The target is the putative Se/S carrier protein-like domain-containing protein from Clostridium.

Target sequence: MKFKYLVVLVSNNHSTLLYKNLLRKGCEIDLISAPSNISRGCAKAIRFNESDTAIVVQEIKNNKIIVKGIYRIVNENNSISYVPV

Starting nanobody, numbered sequentially rather than by an antibody scheme: QVQLQESGGGLVQPGSSLRLSCAASGFTLGESMMHWVRQAPGKGPEWVSIIAGVDGYINYATSVKGRFSISRDNPSKTLYLQMNSLRPEDSAVYYCARLSVDHDSSGDSIEPDFYRGQGTQVTVSS

Co-folded model of the target and the binder:
Amino acid sequence: MKFKYLVVLVSNNHSTLLYKNLLRKGCEIDLISAPSNISRGCAKAIRFNESDTAIVVQEIKNNKIIVKGIYRIVNENNSISYVPV
Amino acid sequence: QVQLQESGGGLVQPGSSLRLSCAASGFTLGESMMHWVRQAPGKGPEWVSIIAGVDGYINYATSVKGRFSISRDNPSKTLYLQMNSLRPEDSAVYYCARLSVDHDSSGDSIEPDFYRGQGTQVTVSS
């Protein structure tokens, strides 16, 4: 299943918390290193599906998680870019 | 402030069509990520469709693909969902929703929001 969205976290504690909570909610997700053109250093990001957007945002708000941004992943002309939401 | 108001729902027979409208104010519709979401009684919310930003990306849930069509008219600030070949399982309250992401002055931390209207009831019954 192709992930279409990326949320970039500010801290590893928040990324671990969000990842675990989304798995418990049955979301198909992927935990990766944040793209360097979005965040420097060791930041983590979660890729998720379009159908899970509301759940992802609800879990962020409910757990007071700080994010750097939410992006749509665009793959055009053999190039991947990240469009801020 | 942000306002979303859905309309156009009703009671129809299977196979019918309906067009839902969502009047938007307080933000730029054509730059926003807009969704249709539905919720049937006793069930969780189900994503239906998205129309994104200025690039006009569109997608649909598998259950409605080929039957439903999302569109918007930016001058009138209205989002639409055309629903064709309606089935009883399409019965739900339909909401339009906006995903927004506000950055603080530094751009490093944000408070995302998934704001939705009050909904419009669609009932498909023989």

Every structure and binding effect here is computed, and however plausible, none has been measured.

Would one expect a candidate with A52L, L99D and P112G to bind less well than the starting baseline? Yes, far weaker binding is predicted. In the binder's CDR3, L99 rests against target V57 and V85, and P112 against target I60 and I70, while A52 in CDR2 only grazes target R72. The candidate has no reliable pose. Putting a charge on that greasy surface and removing the proline ring are both plausible costs, but neither is isolated.

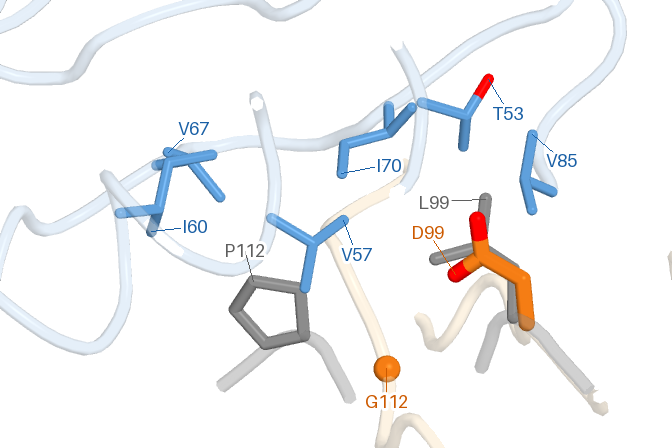
L99D and P112G laid onto the baseline pose near target V57, I60, I70 and V85, with old side chains gray, new ones orange and target residues blue. These views use one predicted model apiece and draw its polar contacts as dashes; the description keeps to bonds found in a majority of the models.

Does D113L make the binder stickier? No, it is predicted to be less sticky. D113 in CDR3 forms a salt bridge with target K61, which leucine cannot do. That probably explains the loss, though the candidate cannot be placed with confidence.

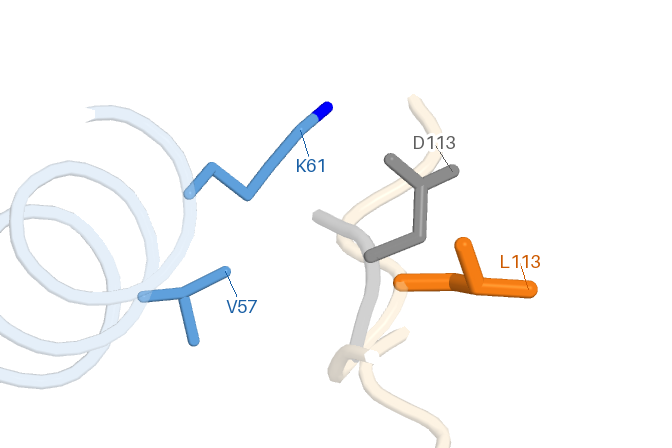
D113L beside target V57 and K61.

With Y57I in the binder, would the complex be more or less stable? Far less stable, by prediction. Y57 in CDR2 hydrogen-bonds to target E50 and leans on both E50 and R72. Isoleucine offers these charged neighbors no polar group, and no dependable pose emerges.

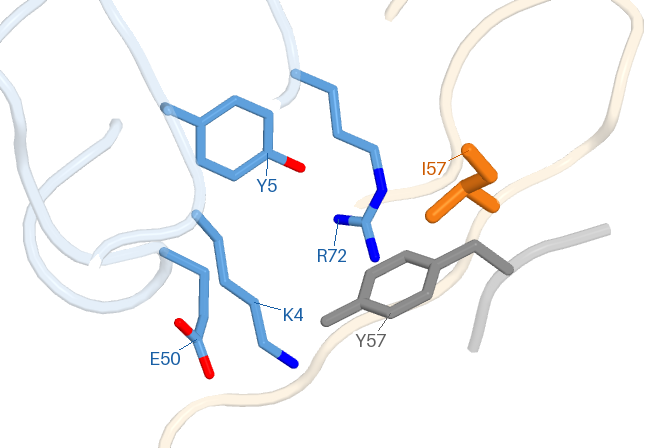
Y57I near target E50 and R72.

Would a G107D candidate lose its grip? No, its predicted grip stays about the same. Neither residue makes lasting target contact from this CDR3 position. Binder H103 and S109 pick up contacts with target P84 and I66, respectively, without a clear benefit.

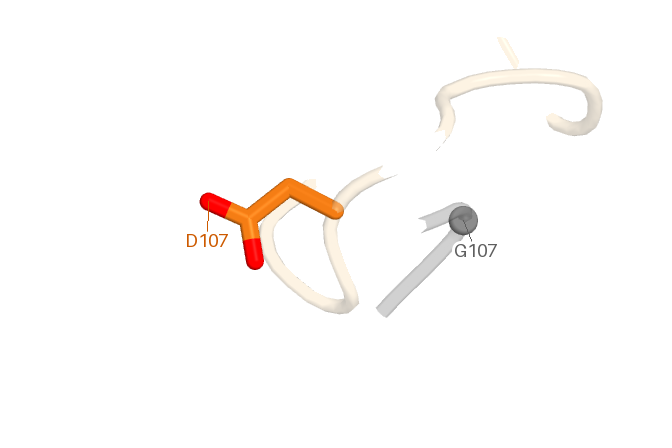
G107D, with the old binder laid onto the new pose and no target residue near enough to draw.

Suppose Y57F is introduced. Is binding predicted to drop? Yes, steeply, and the pose becomes uncertain. Phenylalanine keeps the ring but lacks the hydroxyl, suggesting that tyrosine's hydrogen bond to target E50 matters and that a purely nonpolar side chain suits this spot poorly.

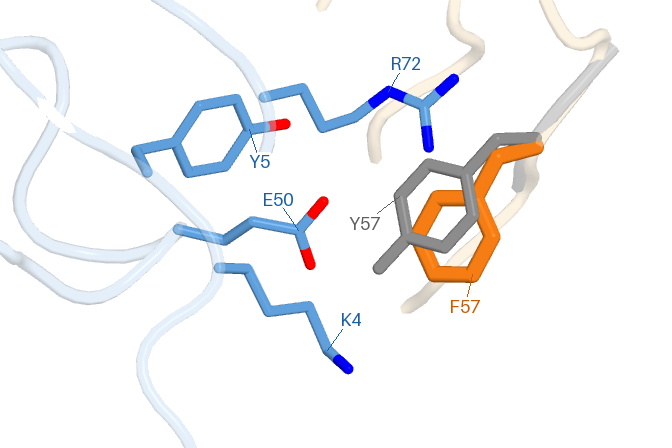
Y57F laid onto the baseline pose near target E50 and R72.

Is Y57Q an upgrade? No, it is a predicted downgrade, though milder than isoleucine or phenylalanine. Glutamine's polarity may be better tolerated beside target E50 and R72, but there is no trustworthy pose to check.

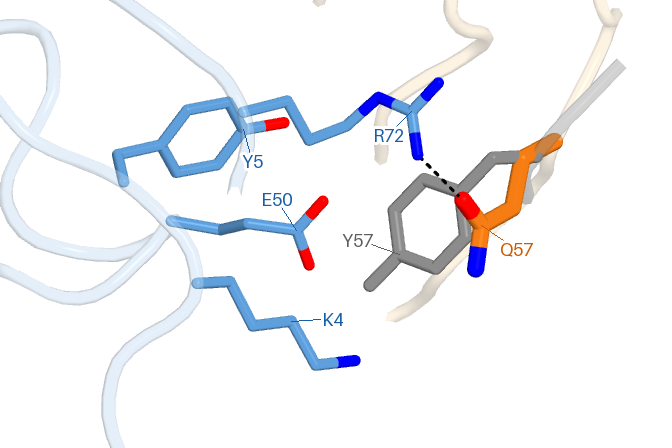
Y57Q among target K4, Y5, E50 and R72.

Should we anticipate weaker binding from D108E, S109I and P112R together? Yes, weaker binding is anticipated. Binder D108 and S109 only skim the target's I66 to K68 stretch, whereas P112 sits against target I60 and I70. Arginine may be a poor match for those hydrophobic residues, but with three substitutions and an unresolved pose, the cause stays open.

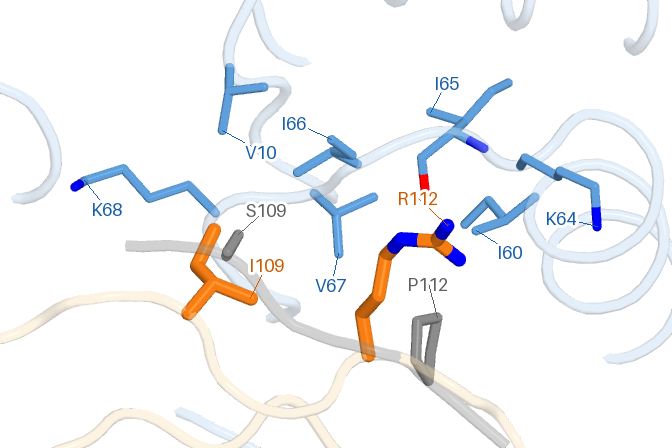
P112R and S109I near target I60, I66, V67 and K68.

Does M33D make the binder stickier? Yes, it is predicted to be far stickier. M33 in CDR1 lies against target Y5 and V85. Aspartate still touches Y5, adds a hydrogen bond to it and forms a salt bridge with target R72, so a polar match seems to suit this spot. Binder L99 also reaches target Y5, while binder Y57 leaves target R72. This candidate becomes the baseline.

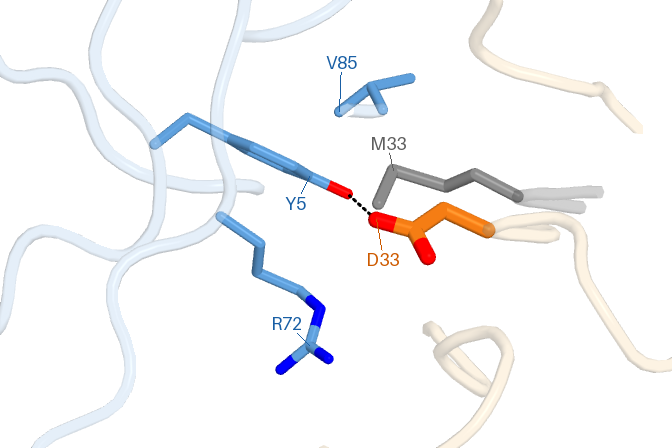
M33D with target Y5, R72 and V85.

Would D33E leave the complex more or less stable? Less stable, according to the prediction. Glutamate keeps the packing and hydrogen bond with target Y5 but loses the salt bridge to target R72. The charge is unchanged, so the extra length probably misplaces it.

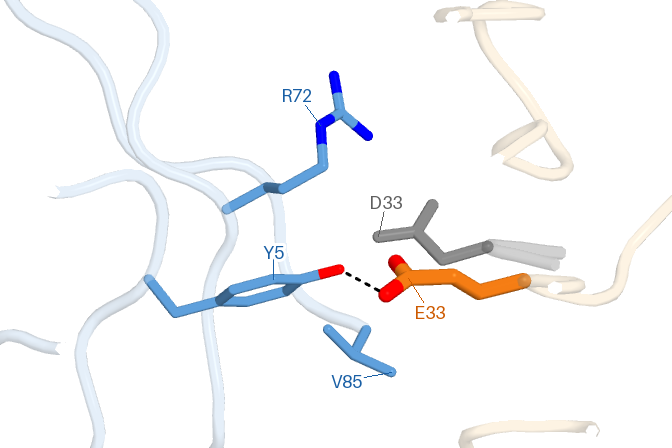
D33E with target Y5, R72 and V85.

Would the binder lose grip with F114H? Yes, its modelled grip loosens greatly. Both rings sit in CDR3 against T53, A54 and V57 of a target helix, so the contacts alone do not explain the drop. Histidine may be too polar for this patch.

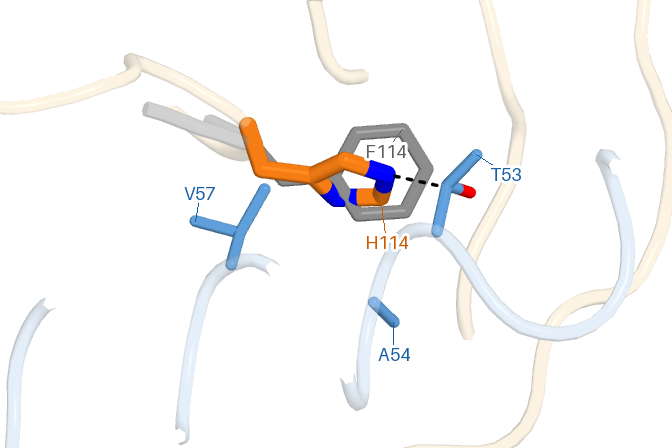
F114H against target T53, A54 and V57.

Assume I110A is introduced. Is binding predicted to drop? No, it is predicted to rise. In the baseline, I110 in CDR3 only brushes target V67, whereas A110 makes a backbone-to-backbone hydrogen bond with it. The smaller side chain likely lets the two main chains approach. I110A joins M33D in the baseline.

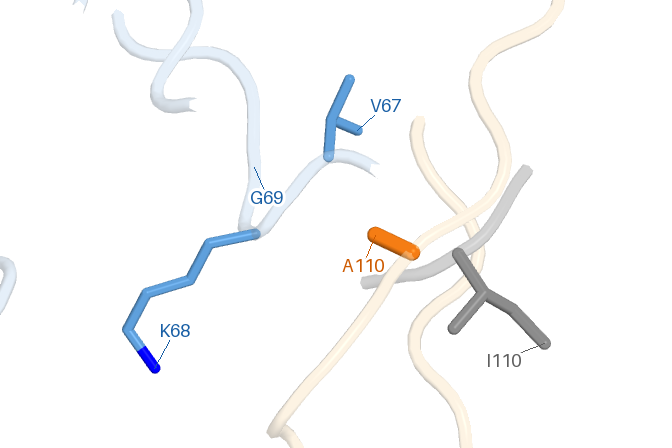
I110A beside target V67, K68 and G69.

Is V101I an upgrade? No, it is predicted to be a sideways move. Isoleucine keeps this CDR3 position's contacts with target I70 and V85 and adds G69. Packing lost elsewhere, including binder L99 against target I70, may offset the gain. Valine stays.

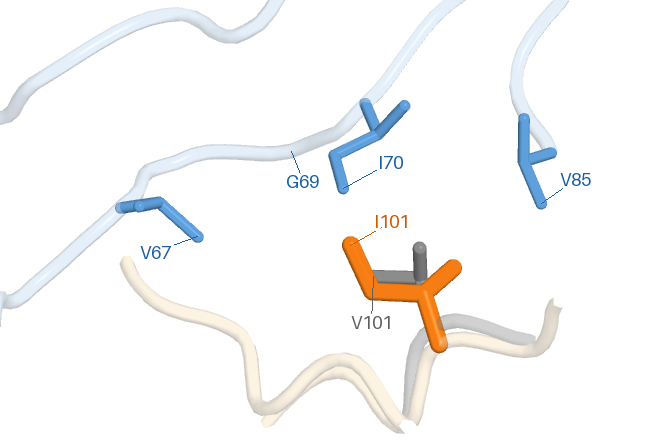
V101I near target G69, I70 and V85.

Would one expect G107E to weaken binding? No, comparable binding is expected. Glycine grazes target K68, and glutamate finds no steady partner. Neighboring binder D108 gains a salt bridge with target K68, but to no net advantage, and the baseline stands.

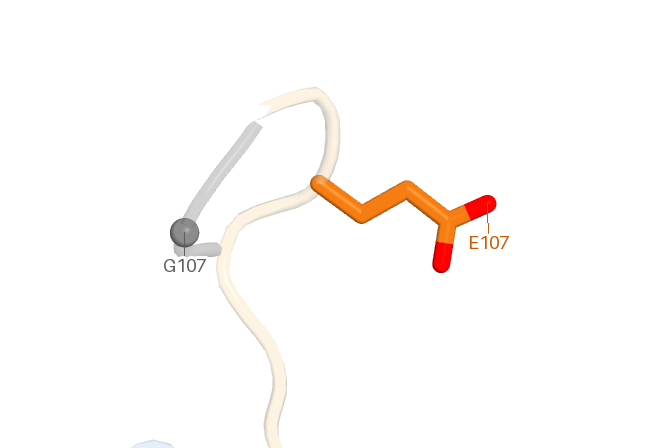
G107E, with the old binder laid onto the new pose and no target residue within drawing range.

Do E31K, Y57S and H103Y together make the binder stickier? Yes, stickier by prediction. In CDR3, H103 scarcely reaches target K68 and G69, while Y103 lies against target G69 and P84 and hydrogen-bonds to the backbone of target I70. Serine at binder position 57 gives up tyrosine's contacts with target K4 and E50 but hydrogen-bonds to target R72, which loses its salt bridge with binder D55. Position 31 in CDR1 has no steady contact either way. Y103 is a tempting explanation, but no substitution can be credited alone. All three enter the baseline.

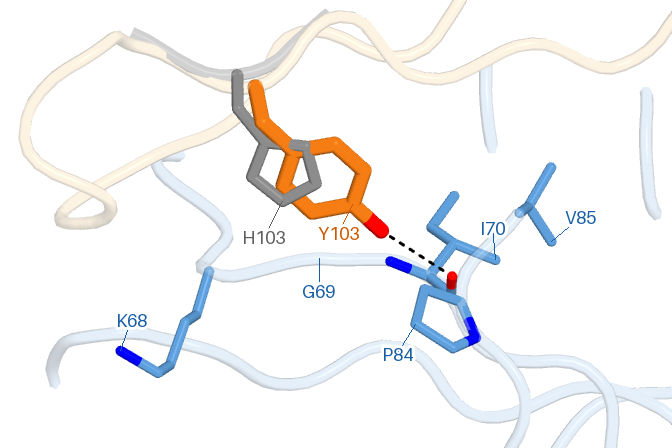
H103Y near target G69, I70 and P84.

If V54Q went in, would the complex be more or less stable? About equally stable, as modelled. V54 in CDR2 touches target R72 and V83. Glutamine keeps only V83, while binder D55 regains its salt bridge with target R72, perhaps in compensation. The baseline is unchanged.

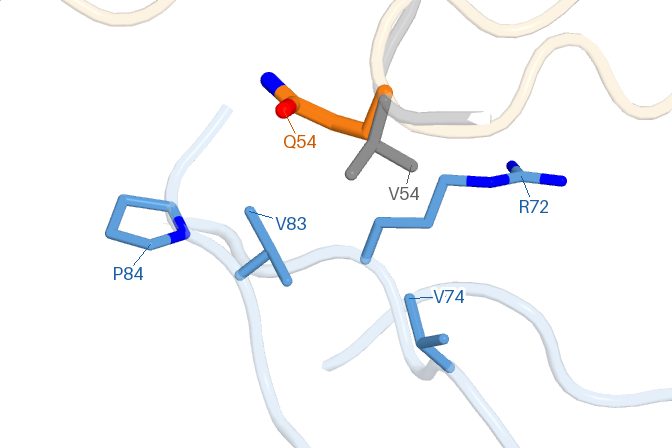
V54Q beside target R72 and V83.

Would L99V cost the binder some grip? Yes, a looser grip is predicted. Leucine nestles against target Y5, T53 and V85, while valine, apparently too short, hardly reaches T53, V57 and V85. Binder Y103 also loses its hydrogen bond to target I70. Leucine stays.

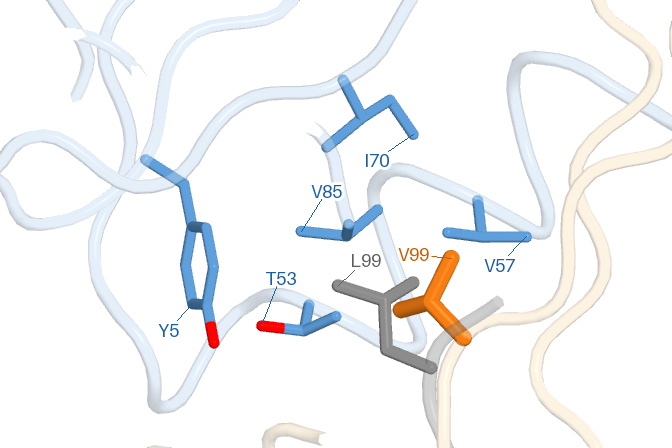
L99V among target Y5, T53, V57 and V85.

Suppose V54Y is introduced. Is binding predicted to drop? No, it is predicted to stay level. Tyrosine keeps the contact with target V83 and trades target R72 for V74, seemingly an even exchange, so valine is retained.

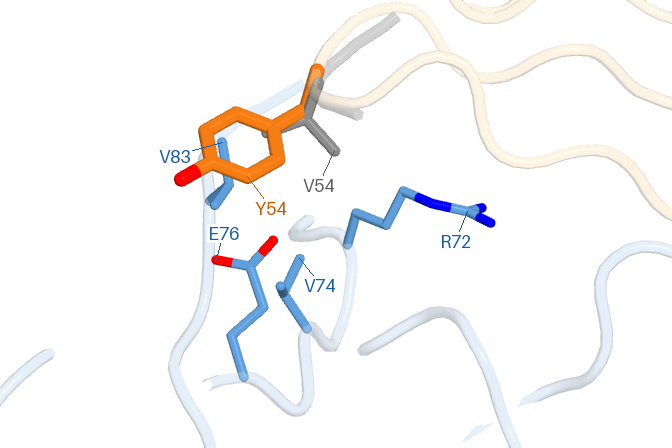
V54Y near target R72, V74 and V83.

The best candidate overall carries E31K, M33D, Y57S, H103Y and I110A. It has a confidently modelled interface and is predicted to bind far better than the starting nanobody.

Its sequence: QVQLQESGGGLVQPGSSLRLSCAASGFTLGKSDMHWVRQAPGKGPEWVSIIAGVDGSINYATSVKGRFSISRDNPSKTLYLQMNSLRPEDSAVYYCARLSVDYDSSGDSAEPDFYRGQGTQVTVSS

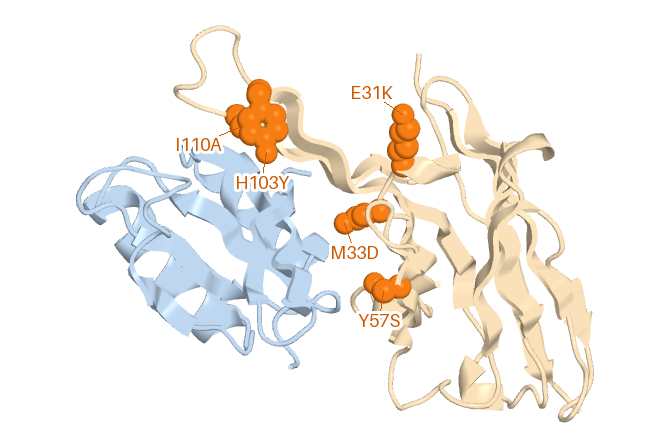
The final complex, with the target pale blue, the binder pale orange and side chains that differ from the start as orange spheres.

Against this target, the predictions favor a hydrophobic CDR3 covering target T53, A54, V57, I60, I70 and V85. On the binder, that means leucine's reach at 99, valine or isoleucine at 101 and phenylalanine at 114, with aspartate at 113 facing target K61. Proline at 112 also looks worth keeping, though it is replaced only in combinations. A small residue at 110 is favored, apparently because it allows backbone pairing with target V67.

Around target Y5, E50 and R72, the predictions favor polar partners. Aspartate beats methionine and glutamate at binder position 33, and it keeps its hydrogen bond to target Y5 in the final model, although its salt bridge is not seen there. Position 57 does best with a hydroxyl, from tyrosine or, alongside K31 and Y103, from serine. Binder W47, I50 and N59 supply further contact with target E50, while positions 54 and 107 tolerate the substitutions tried without gaining from them. The predicted losses argue against a nonpolar residue at 57, a shorter side chain at 99 (and probably a charged one), a polar ring at 114 and giving up the acid at 113.